User: The target is a DUF2190 family protein from the Rhizobium/Agrobacterium group.

Target sequence: MVDKIKIKRQAGTPSERQVETTVDDVIKDVGTAPEFIPASTLTLTDKHQGRLLAFTAACTVTIPAGLRGGFSCGWLQAGTGAITFAASGVTVNSFEGKVKSAGQWAAGGIAAIEAEKFLLYGNMGD

Starting 64-residue minibinder: SSLEELEEKVEEAFRGGEISEALKLLHEYLKEWPEEQGYEVSEEELLRMVVQEAIEIARELEAQ

Predicted complex (target, then binder):
Amino acid sequence: MVDKIKIKRQAGTPSERQVETTVDDVIKDVGTAPEFIPASTLTLTDKHQGRLLAFTAACTVTIPAGLRGGFSCGWLQAGTGAITFAASGVTVNSFEGKVKSAGQWAAGGIAAIEAEKFLLYGNMGD
Amino acid sequence: SSLEELEEKVEEAFRGGEISEALKLLHEYLKEWPEEQGYEVSEEELLRMVVQEAIEIARELEAQ
């Protein structure tokens, strides 16, 4: 279908590699098919470790206590409804305390920085 | 063609690391492609196609 799209990676300066690293950070672990989430609520479990979660509907995502050490996953707002992140028994840190995705095709991730403490990052909005 | 121009913009956006813009452009491209082939897809299927194609593009970029 879209096999007609021709993409050339440009080997680059540190600035160009920093830009490509941003692409890598969102889609870096593509060894596993993305998981599409059409539900309005989701509680993360260890089965989400290392996956890209693509949300096709507005969703409240709960980050619970008890996730594995070093938990991380990617998130992507594929639909028009925002992803809203909520903590349950854990600390979640994000730039300016934002907990919603910014709009359709906003991307980011969730990463444990220590036990029961997570960084939420990416295209966040209000 | 307009699809060819859009395809080039998609490539430039992925190469430039503007992932959200690249996905927006890819979404726009994929809306037009099924109609050109004489079939329709649901909105849900379209969104899945955008994500799956973005992953393939990223893999091709890393392979270069």

What is the site like?

Reply: It is a largely hydrophobic patch of target strands and loops, including Pro34, Phe36, Ala54, Leu76 and Trp105, met by the binder's second and third helices. All structures and binding outcomes here are computed estimates, not measurements. Each step modifies the incumbent, the best design so far.

User: Does the E44N, L47Q, I57Y variant bind less well than the incumbent?

Reply: Yes, less well, by prediction. On helix 3, Asn44 loses Glu44's hydrogen bond to target Thr56. Gln47 also leaves Thr56 and puts a polar group against target Trp105, probably a poor exchange for leucine. Position 57 stays marginal.

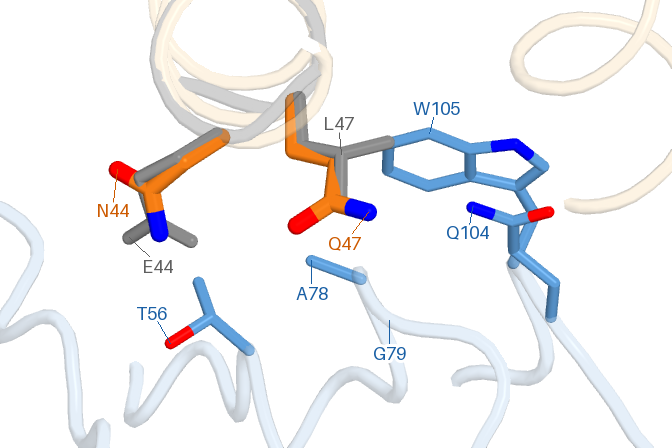
L47Q and E44N near target Thr56, Ala78 and Trp105, with old side chains gray, new ones orange and target residues blue. These views use one predicted model apiece and draw its polar contacts as dashes; the text follows the consensus of the predictions, so the two can differ.

User: Good or bad for binding: F14Y, S20D, I57N?

Reply: Predicted to be very bad. No reliable complex emerges. Binder Ser20, on helix 2, hydrogen-bonds to target Asn123 and the Trp105 backbone, while the other two positions hardly participate, so the charged aspartate is the main suspect.

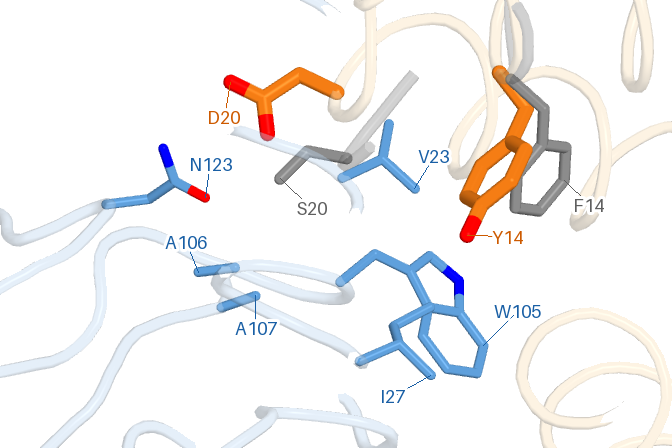
F14Y and S20D, shown with target Trp105 and Asn123.

User: Should E44N, E53M, E62W be avoided?

Reply: Yes, predicted binding drops sharply. Asn44 again loses the hydrogen bond to target Thr56. Met53 reaches target Lys8 and Trp62 removes a negative charge near target Asp24, but apparently neither compensates.

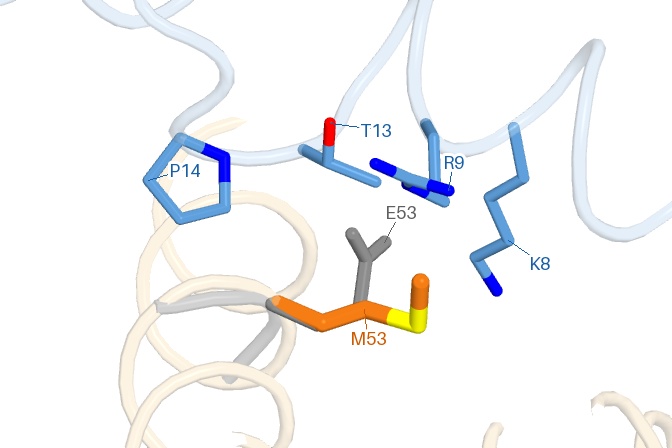
E53M near target Lys8 and Arg9.

User: Is E7Q, E11A, L23I expected to keep, gain or lose binding?

Reply: Likely to lose a great deal. Binder Leu23 touches target Leu76 and Trp105; isoleucine, branched nearer the backbone, keeps only Trp105. The binder shifts, breaking Ser20's bond to target Asn123. Positions 7 and 11 remain peripheral.

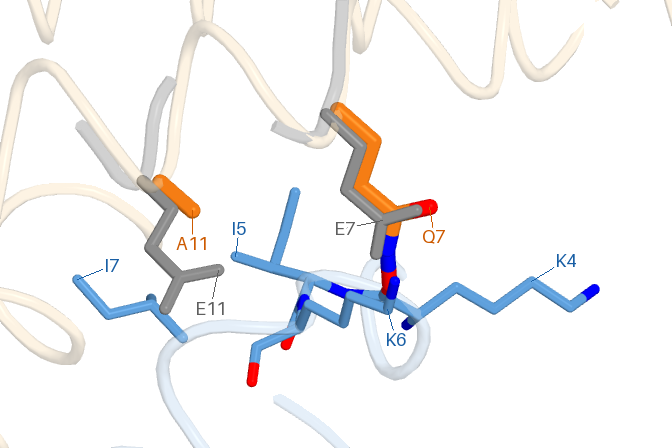
E7Q and E11A near target Lys4, Ile5 and Ile7.

User: Is L23F, W33Y, R48E likely to hurt the interaction?

Reply: No, it is predicted to stay about the same. Phe23 keeps both of leucine's partners, Glu48 still lies against target Phe36, and position 33 stays unengaged. Ser20's bond to target Asn123 disappears here too, so that loss alone seems tolerable.

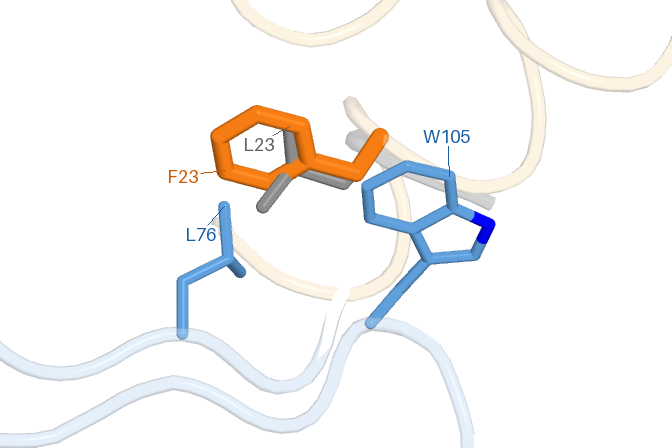
L23F beside target Leu76 and Trp105.

User: Should I prioritize R15Y, R48W, E62Y?

Reply: No, expected binding falls steeply. Tyr15 gives up arginine's contact with target Gln10. Trp48 retains target Phe36 and Tyr62 meets target Asp24, but the binder moves, separating Leu47 from target Ala78 and Val51 from target Leu76. The aromatics may unseat the central packing.

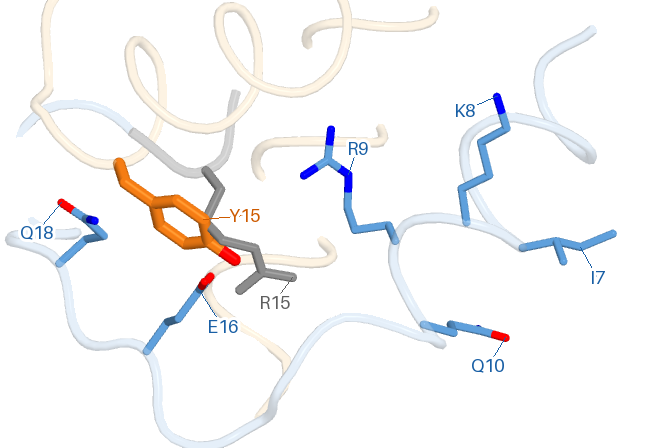
R15Y near target Gln10 and Gln18.

User: Does F14W, I19V, V51F bind less well than the incumbent?

Reply: Yes, far less well in the prediction, with no dependable placement. Binder Val51 nestles among target Pro34, Phe36, Ala54, Leu76 and Trp105, where phenylalanine probably cannot fit. Positions 14 and 19 have no stable contacts to lose.

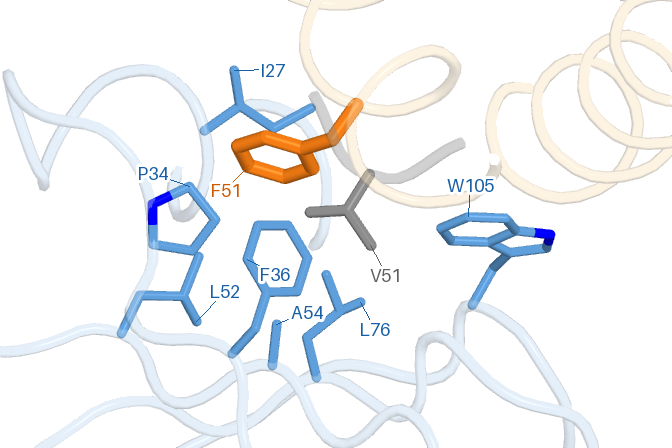
V51F among target Pro34, Phe36, Ala54, Leu76 and Trp105.

User: Good or bad: E7Y, G16L, I57Y?

Reply: Neither, as modelled. The original residues at most graze the target, and their replacements find no lasting partner, so the added hydrophobic surface apparently goes unused.

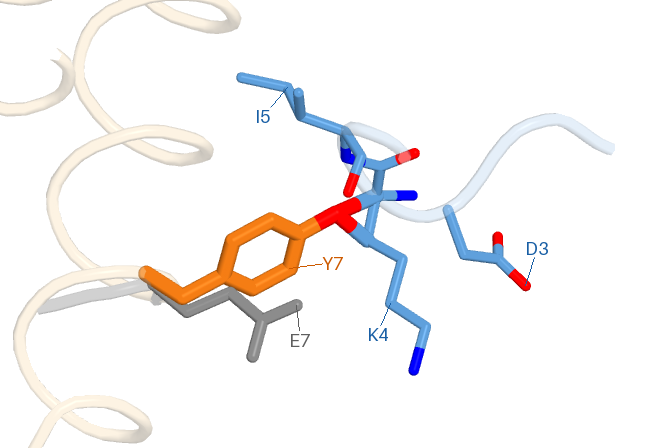
E7Y, shown with target Asp3, Lys4 and Ile5.

User: Should E53L, R59E, L61A be avoided?

Reply: Yes, computed binding drops. Shortening Leu61, late in helix 3, removes its packing against target Arg9, a plausible cause. Positions 53 and 59 hold no contact before or after.

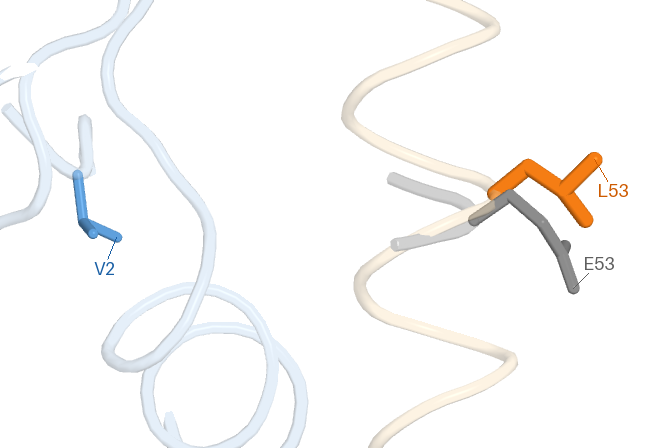
E53L, shown with target Val2.

User: Would L23I, V50Y, Q64Y keep, gain or lose binding?

Reply: It is expected to lose heavily, and its placement is uncertain. Binder Leu23 and Val50 both press on target Trp105, so altered branching and a bulky ring may disrupt that fit. Terminal Gln64 only brushes target Arg9.

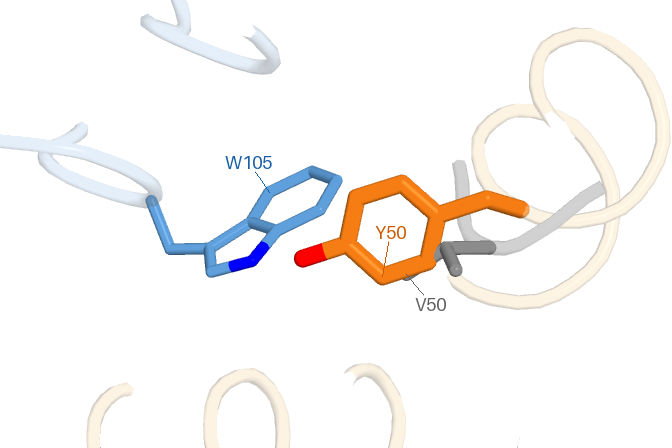
V50Y beside target Trp105.

User: Is R15K, L47T, V51F likely to hurt?

Reply: Yes, severely, according to the prediction. No trustworthy complex forms, as in the earlier V51F step, again suggesting crowding. Threonine may also cover less of target Thr56, Ala78 and Trp105 than Leu47 does.

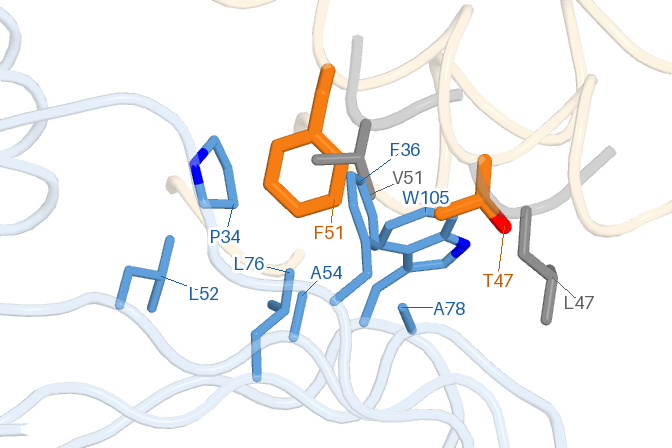
V51F and L47T near target Phe36, Ala78 and Trp105.

User: Should I prioritize E8R, L30M, W33Y?

Reply: Yes, predicted binding rises, and this becomes the incumbent. The binder shifts, but none of these positions on helices 1 and 2 steadily touches the target before or after, so the contacts leave the gain unexplained.

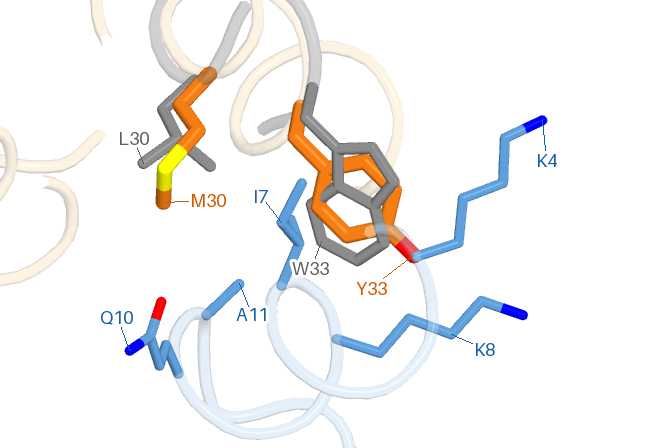
W33Y and L30M, shown with target Ile7, Lys8 and Gln10.

User: Does E11F, L47D, E53Y bind less well than this incumbent?

Reply: Yes, less well, as computed. Asp47 trades leucine's packing against target Trp105 for a hydrogen bond to target Gln104, and Glu44 loses target Thr56. Tyr53 gains target Ile7 and a bond to the Ile5 backbone, while Phe11 finds no partner. The lost hydrophobic cover may outweigh those gains.

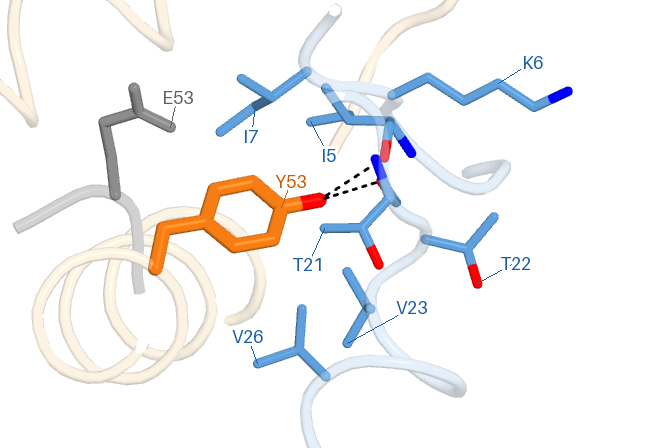
E53Y near target Ile5 and Ile7.

User: Good or bad: R48D, E56I, R59V?

Reply: Very bad, by prediction. On helix 3, Ile56 forfeits a salt bridge to target Lys28, and Val59 loses arginine's packing against target Ile27. Asp48 keeps target Phe36, but Glu44 leaves target Thr56 and Leu47 leaves target Ala78, suggesting a poorly seated helix.

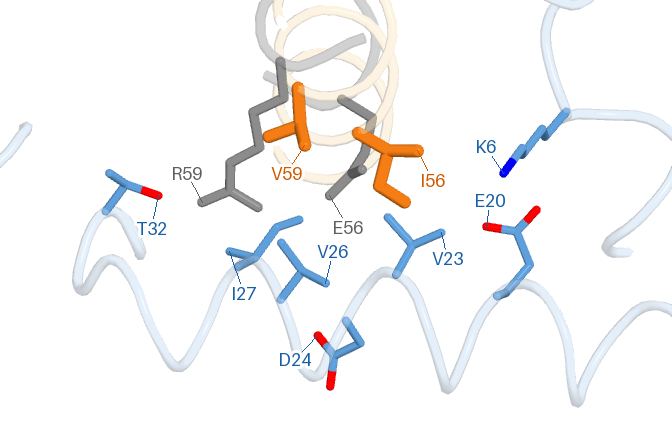
E56I and R59V near target Asp24 and Ile27.

User: Should E11F, Q52I, E62R be avoided?

Reply: No, it boosts predicted binding and becomes the incumbent. Where Glu11 only skims target Met1, Phe11 lies against target Asp3, Lys4 and Ile5. Binder Glu7 and Val10 also engage Ile5, with Glu7 bonding to its backbone. Ile52 gives target Phe36 a more hydrophobic neighbor, and position 62 stays free. E11F makes no such contacts alongside L47D and E53Y, so its contribution seems to depend on context.

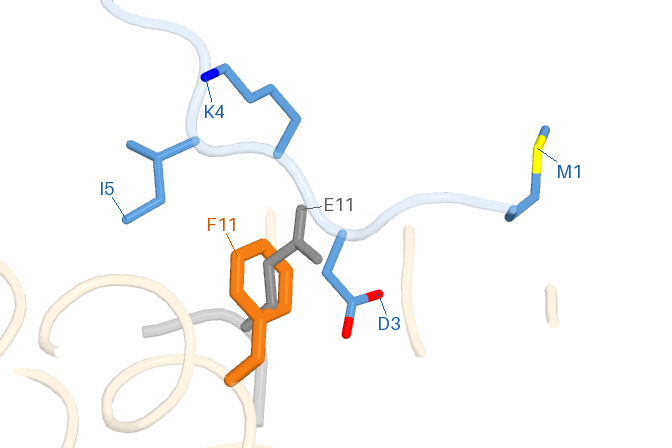
E11F near target Met1, Asp3, Lys4 and Ile5.

User: Is E4P, G16A, I55L expected to keep, gain or lose binding?

Reply: Likely to lose much of it, with no reliable arrangement predicted. Leucine may fit target Pro34 less well than Ile55 does. Positions 4 and 16 lack target contacts, although adding proline or replacing glycine could disturb helix 1.

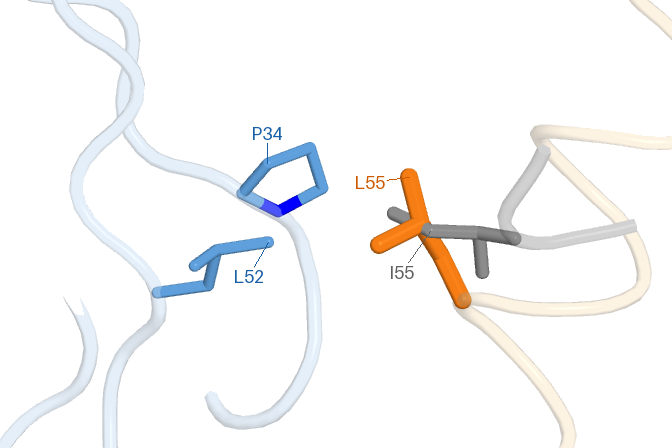
I55L near target Pro34 and Leu52.

User: Is E4P, L23F, E53R likely to hurt?

Reply: Yes, modelled binding weakens. Phe23 again preserves leucine's contacts, but Arg53 loses glutamate's packing against target Ile5 and Lys6 and its bond to the Lys6 backbone. Binder Glu7 and Val10 release Ile5 too. Arginine may suit this lysine-rich stretch poorly, though Pro4 could also contribute.

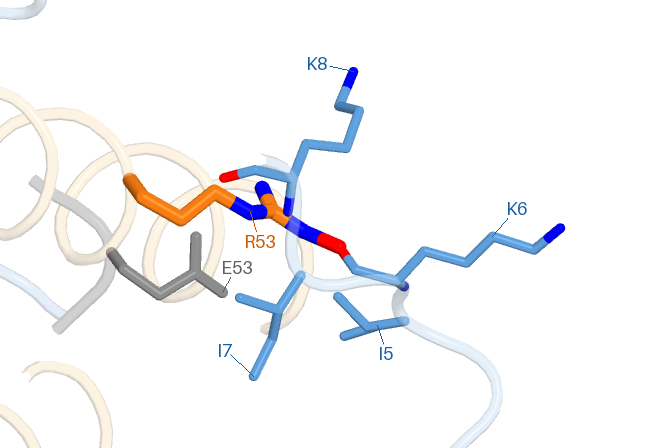
E53R near target Ile5, Lys6, Ile7 and Lys8.

User: Which design is best overall?

Reply: The one carrying E8R, E11F, L30M, W33Y, Q52I and E62R, predicted to bind far better than the start, with a confidently modelled interface.

Its sequence: SSLEELERKVFEAFRGGEISEALKLLHEYMKEYPEEQGYEVSEEELLRMVVIEAIEIARELRAQ

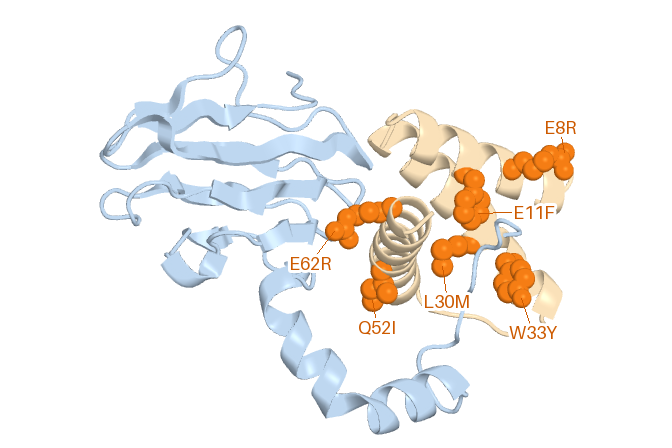
The final complex, with the target pale blue, the binder pale orange and substituted side chains as orange spheres.

User: What does this target want from a binder?

Reply: The predictions favor close packing around target Trp105 by binder Leu23, Lys24, His27, Leu47, Val50 and Val51. They suggest small hydrophobic side chains at 50 and 51, leucine at 47, and leucine or phenylalanine at 23. Binder Ser20, His27 and Glu44 supply hydrogen bonds, while Ile52 and Ile55 cover target Phe36 and Pro34.

They also favor holding the target's N-terminal loop. In the final design, binder Phe11 and its neighbors surround target Ile5, and binder Tyr29, Met30 and Tyr33 meet target Ile7. Binder Glu53 and Glu60 engage target Lys6, and Arg15 pairs with target Asp3.

They disfavor aromatics at binder positions 50 and 51, polar residues at 47, aspartate at 20, isoleucine at 23 and asparagine at 44. Because every step combines substitutions, each of these single-position preferences remains an inference.